# Recognition of a bacterial nucleotidyltransferase domain protein by a minibinder

The target is a bacterial polymerase beta nucleotidyltransferase domain-containing protein.

Target sequence: MNRSNAYRSLIQSLVSKYDGRLKTVVLFGSQARHEARRDSDYDVFVVIDDLPREPLARQRDVRGTLLDILENLPGSISFVAKTPEEVKANLTPLLLDICVDGVCLYGDSFFGEYRRKALAALQQAGLQRRRLGGAWMWVFPQLPTREWELNWEGYYERRG

Starting binder: MSERVSVSIVVDGVEYTVDAELDPSAGEYNARIAIVRLDTGERYEPLAAIPADEVPDADPRALFLFARAIAEALQ

Modelled complex:
Amino acid sequence: MNRSNAYRSLIQSLVSKYDGRLKTVVLFGSQARHEARRDSDYDVFVVIDDLPREPLARQRDVRGTLLDILENLPGSISFVAKTPEEVKANLTPLLLDICVDGVCLYGDSFFGEYRRKALAALQQAGLQRRRLGGAWMWVFPQLPTREWELNWEGYYERRG
Amino acid sequence: MSERVSVSIVVDGVEYTVDAELDPSAGEYNARIAIVRLDTGERYEPLAAIPADEVPDADPRALFLFARAIAEALQ
Repeated sequence: MNRSNAYRSLIQSLVSKYDGRLKTVVLFGSQARHEARRDSDYDVFVVIDDLPREPLARQRDVRGTLLDILENLPGSISFVAKTPEEVKANLTPLLLDICVDGVCLYGDSFFGEYRRKALAALQQAGLQRRRLGGAWMWVFPQLPTREWELNWEGYYERRG
Repeated sequence: MSERVSVSIVVDGVEYTVDAELDPSAGEYNARIAIVRLDTGERYEPLAAIPADEVPDADPRALFLFARAIAEALQ
């Protein structure tokens, strides 16, 4: 099964289970950056309303609906699953990676809003992407001299 | 709540302190890292995400790979 068919099956399964609760599905990580080895995992970010808060229960919820199709994929799937409220609460380094590198498979309208905000916040902060030791990192070319915050509304430094 | 980790590393005879704030929620590690080269006081503060499936089984502190890579780049 080629990658196009595998993604379609994944989206169909998620839509079938979650329906209107499913807000977006985004491929990220090495597969989205076209850096994947043949046996690399597929990193998939999903935003779904009303997920269990406990991490193992959440993973069981999301993965349990996909058992029938996982054997048909060229590699294993690793899920990061969040609620809309969890996304809104914090702009994390993982969300920065997802917004910059991610390939949206479902829910472009939802994801596009967050991608736009993340890109604007990164530009405002002056953060640059560098590859170090096989990993991508966000670095300041010149360190802030004060405490700082990066969130969905942008970058700002606090008065010390 | 986030967890704080503070360790010392040595790369090519140069000692660094590494302080990190980790968010282990949802099986992922989001890190704000502060690395200080002790002989010069030079400071570096990257932001990184470490997917849980890329953490070696034998080492529970995933940030060492990133800190070592950054320290090597500061040489």

All structures and binding effects here are computed rather than measured, and may be mistaken.

## The fourth strand and surrounding sites

As a result of R43P, predicted affinity toward the target falls. In the starting binder, the first parent, R43 lies on the fourth strand against target L143. The mutant cannot be placed reliably on the target. Proline removes both the long side chain and the backbone NH, so it may disturb the strand as well as this contact.

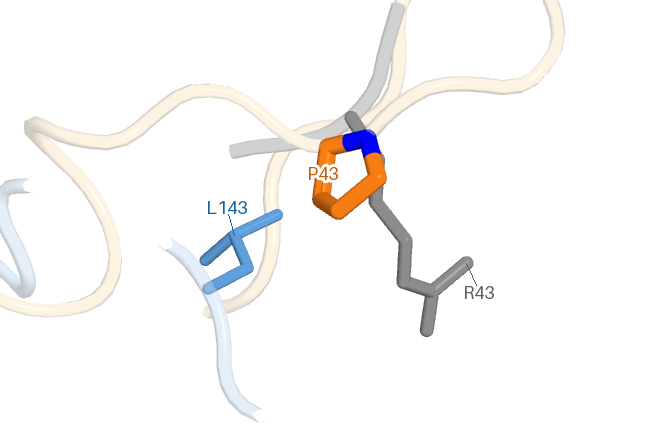
R43P near target L143, overlaid on the parent complex, with the old side chain gray, the new one orange and target residues blue. Here and below, any dashes link polar atoms that lie close in one sampled model; some don't hold up in repeat predictions, and the text doesn't count them.

The expected consequence of D23G/N30R/D53S/A69P is weakened binding. Of these binder residues, N30 is the most engaged, resting on target T92 and P93 and hydrogen bonding to the backbone of L94. D23 and A69 only graze the target, and D53 has no consistent partner. No dependable complex emerges. A crowded arginine or a proline in the helix could be responsible, and the parent stays.

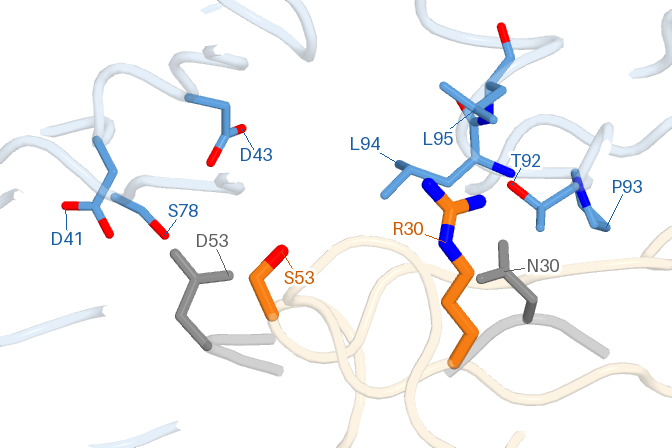
N30R and D53S overlaid on the parent complex, with target residues including T92, P93 and L94.

According to the prediction, the Y44F/P46V/E54R/A69N mutant binds far better than the parent. Binder V46 keeps the proline's contact with target M137 and adds V139, while binder F44 leaves V139 and just brushes target L143. Neither R54 nor N69 holds a steady contact.

Elsewhere, binder E45 gains a backbone hydrogen bond with target F140, binder D23 forms a salt bridge with target K82, and binder P24 settles on target P55. Binder N30 loses its hydrogen bond, and F66 its contact with target A135. Replacing proline with strand-favoring valine plausibly improves pairing between the two backbones, although no edit can be credited alone. This mutant becomes the parent.

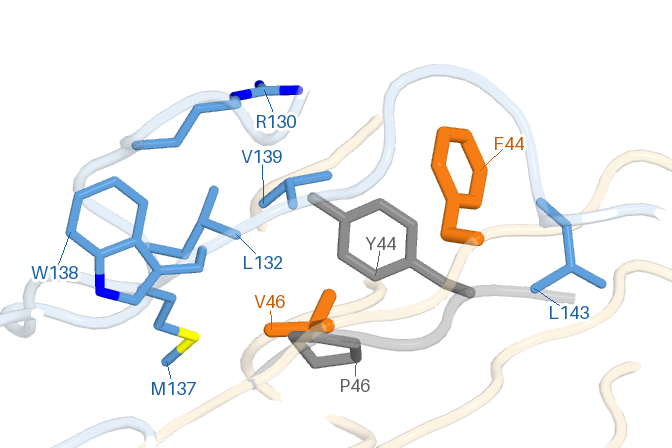
P46V and Y44F, with target residues including M137, V139 and L143.

When E28L/A48M/A49G/I70K is introduced into the new parent, modelled binding declines. Binder L28 sits more fully on target L94, and M48 retains target M137, but G49 gives up L94 and most of its contact with target P93. On the helix, K70 leaves M137 for target A135 and a hydrogen bond to the G133 backbone. Binder V46 and F66 also lose target V139 and M137, respectively. Reduced nonpolar packing may explain the decline, and none of the edits is kept.

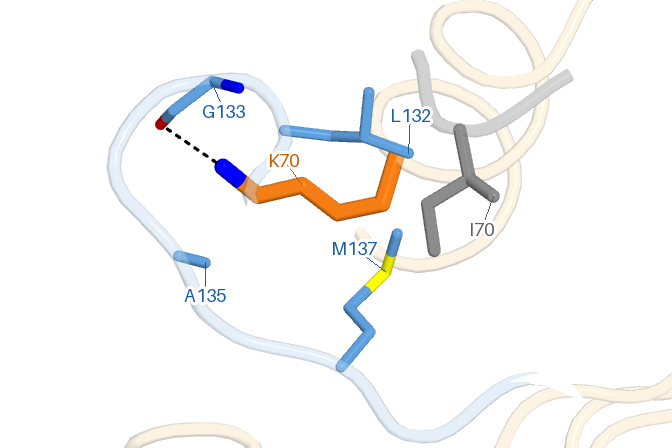
I70K beside target L132, G133, A135 and M137.

As a result of A49G alone, much of the predicted affinity is lost. The parent's alanine fits against target P93 and L94, whereas the mutant finds no well-defined binding position. Glycine probably costs both methyl packing and strand rigidity. This edit may have contributed to the preceding decline, though the contacts do not explain why it does more harm alone.

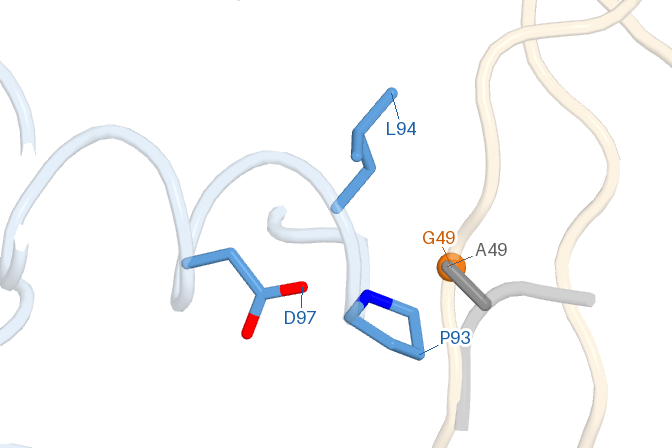
A49G beside target P93, L94 and D97.

## The loop at 24–26 and the paired strand

The computed consequence of P24F is greatly weakened binding. Binder P24 rests on target P55, but phenylalanine finds no lasting partner. Its neighbors let go too: binder D23 and S25 lose their polar links to target K82, and A26 leaves target V80. New contacts, including a salt bridge from binder E28 to K82, do not compensate. Proline seems to hold the loop in a shape that serves these neighbors.

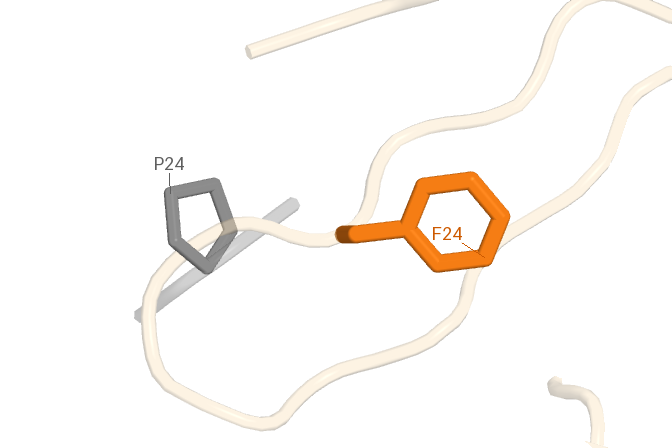
P24F, with the parent superimposed on the mutant's modelled position.

The prediction has the P24F/E45K/A48L/A49K mutant binding far worse than the parent. No convincing complex forms. Besides repeating the unfavorable P24F, it reverses the charge of binder E45, which lies against target F140, L143 and W148. It also enlarges binder A48, next to target M137, and puts lysine beside the target's nonpolar P93 and L94. The separate costs are unknown.

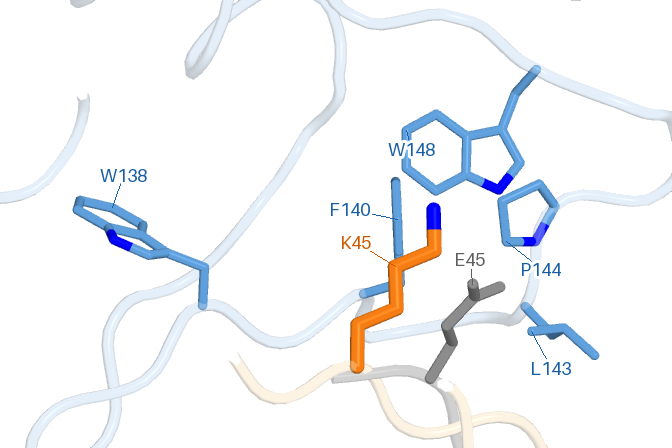
E45K overlaid on the parent complex, with target residues including F140, L143 and W148.

When A26M enters the parent, predicted binding declines steeply. The alanine touches target V80, while methionine lies against target R58 instead. Binder N30 regains its hydrogen bond, but the salt bridge to target K82, the contact with P55 and the backbone bond to F140 all disappear. The longer side chain apparently shifts the binder enough to affect even the fourth strand.

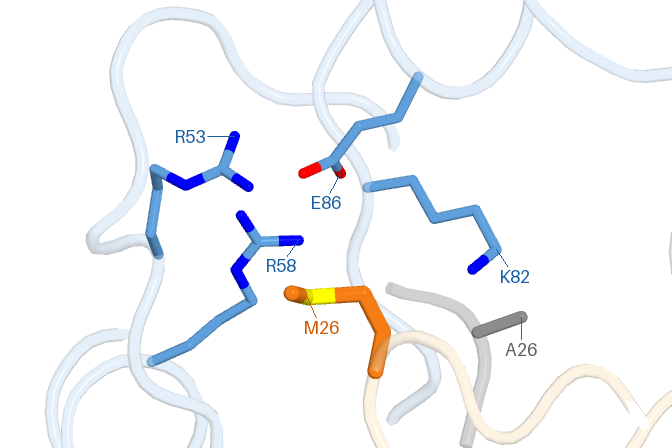
A26M near target R53, R58, K82 and E86, with the parent superimposed on the mutant complex.

As a result of D23I/R43T/V46P/A48D, computed affinity drops sharply. The mutant has no reliable bound arrangement, so explanations rest on the parent's contacts. The edits remove the charge that pairs with target K82, shorten the side chain on target L143, return proline to the strand and set a carboxylate beside the target's nonpolar M137. Any of these could contribute.

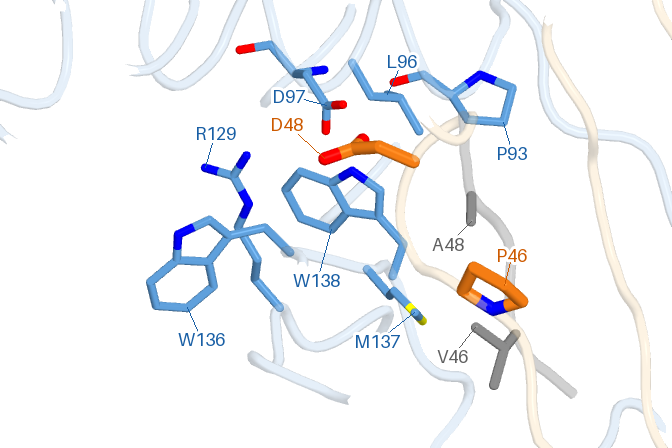
V46P and A48D overlaid on the parent complex, with target residues including W136, M137 and W138.

The predicted consequence of L47Y is much weaker binding. Binder L47 pairs its backbone with target W138 and nestles its side chain among target P93, L127 and W148. With tyrosine, the binder's placement becomes uncertain. A rigid ring tipped with a hydroxyl is probably too large or too polar for this site.

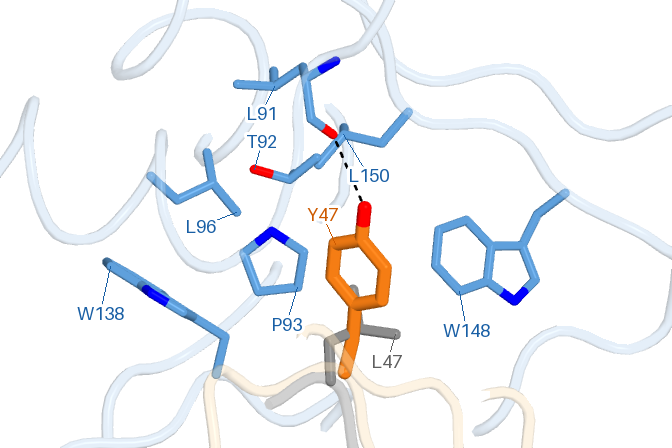
L47Y among target residues including P93, W138 and W148.

According to the prediction, the S25R mutant binds much less well than the parent. Serine hydrogen bonds to target K82, whereas arginine merely skims target N90, and the loop's contacts with target P55 and V80 are lost. Both added bulk and a positive charge near the lysine are plausible causes.

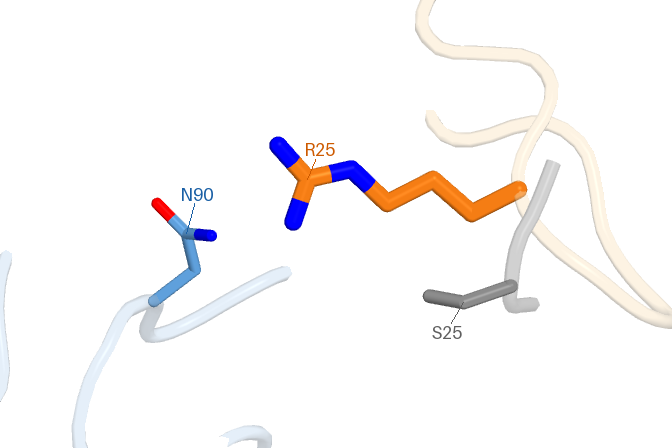
S25R near target N90, with the parent superimposed on the mutant complex.

When D23A/S25E/A26F/R32V is introduced, expected binding falls markedly. The edits replace both binder partners of target K82, enlarge the residue on target V80 and shorten the one on target W148. The complex is no longer predicted with confidence. This fits the loop's sensitivity to larger residues, though the losses of D23 and R32 may matter as much. The parent is unchanged.

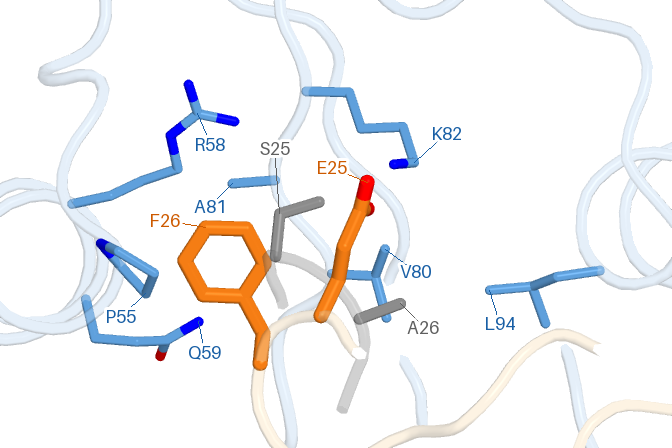
S25E and A26F overlaid on the parent complex, with target residues including P55, V80 and K82.

## The surfaces around target L94, M137 and L143

As a result of E28F/N30L/F66L/L74E, modelled affinity is greatly reduced. In the parent, E28 grazes target L94, N30 meets target T92 and P93, and the helix residues F66 and L74 lie against target M137 and L132. The mutant adopts no trustworthy position. Crowding on the third strand or a new charge beside L132 could be at fault.

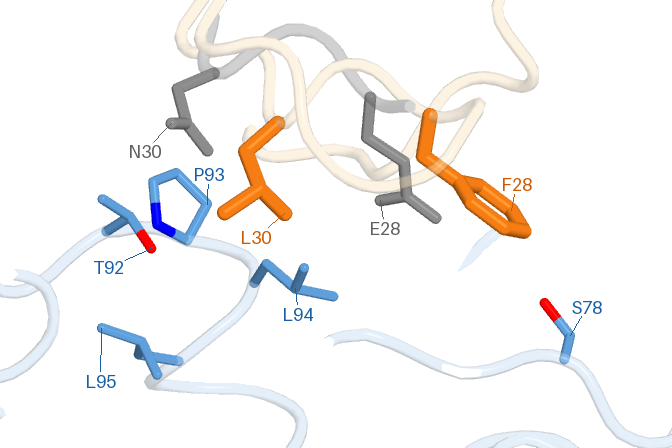
N30L and E28F overlaid on the parent complex, with target residues including T92, P93 and L94.

The predicted consequence of E28V is strengthened binding. Valine makes full contact with target L94, which glutamate hardly reaches, and binder N30 recovers its hydrogen bond to the L94 backbone. A compact, nonpolar, strand-favoring residue seems well matched to this leucine. Leucine and phenylalanine at binder position 28 appear only alongside other edits, so their own effects remain open. E28V is carried forward.

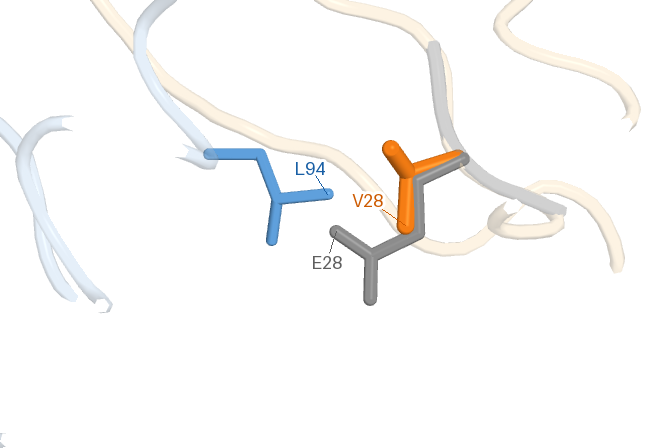
E28V beside target L94.

According to the prediction, the A48I mutant binds better than this new parent. Alanine and isoleucine both contact target M137, so the gain involves no new partner. Isoleucine presumably covers more of the methionine while its branched side chain supports the strand. The earlier methionine and leucine here accompanied edits that are harmful alone, and so say little against a larger nonpolar residue. A48I joins the parent.

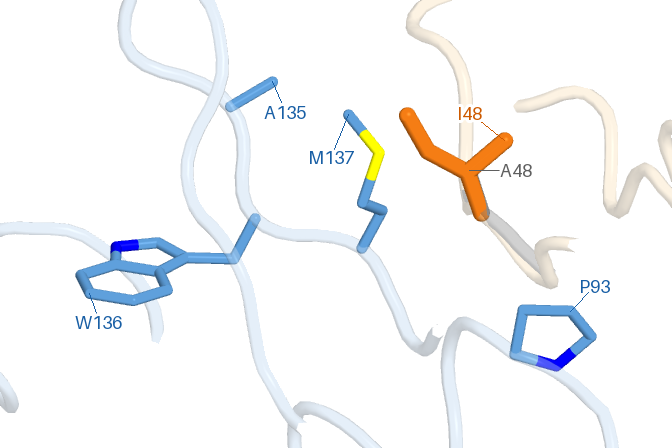
A48I beside target P93, A135, W136 and M137.

When F44Y is introduced into the parent, predicted binding holds about steady. Either ring only brushes target L143, and the loss of binder A73's contact with target L132 has no evident cost. The reversion suggests that Y44F contributed little to the earlier gain, although the surrounding sequence now differs. The parent keeps F44.

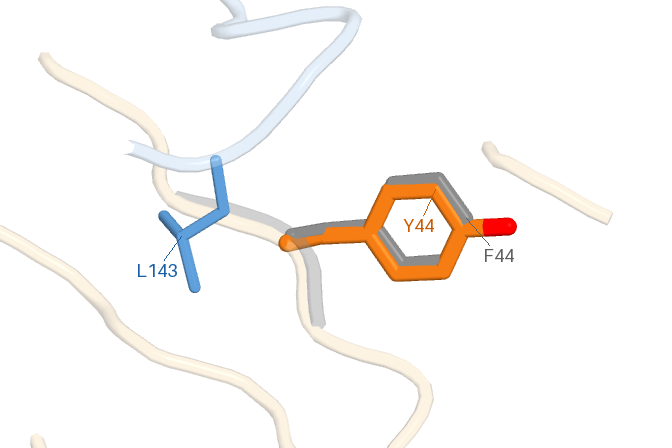
F44Y beside target L143.

## The whole interface

The best design carries E28V/Y44F/P46V/A48I/E54R/A69N and is predicted to bind far better than the starting binder, with a confidently modelled interface.

Final binder: MSERVSVSIVVDGVEYTVDAELDPSAGVYNARIAIVRLDTGERFEVLIAIPADRVPDADPRALFLFARNIAEALQ

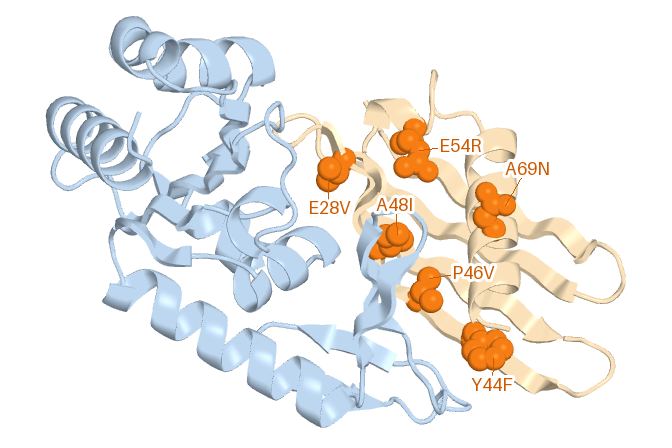
The final complex, with the target pale blue, the binder pale orange and side chains that differ from the start as orange spheres.

The predictions favor a fourth strand whose backbone pairs with target F140 and W138 through binder E45 and L47. Its nonpolar side chains are closely sized: valine at 46 and isoleucine at 48 on target M137, leucine at 47 against target P93 and W148, and alanine at 49 against P93 and L94. Beside it, the favored design sets binder V28 on target L94, with N30 bonding to that residue's backbone, while I70 and A73 on the helix cover target L132.

Around the loop, the predictions favor binder D23 and S25 as acidic and small polar partners for target K82, with proline at 24 and alanine at 26. Position 44 accepts phenylalanine or tyrosine. They disfavor bulky replacements at 24–26, proline at 43 and possibly 46, tyrosine at 47 and glycine at 49.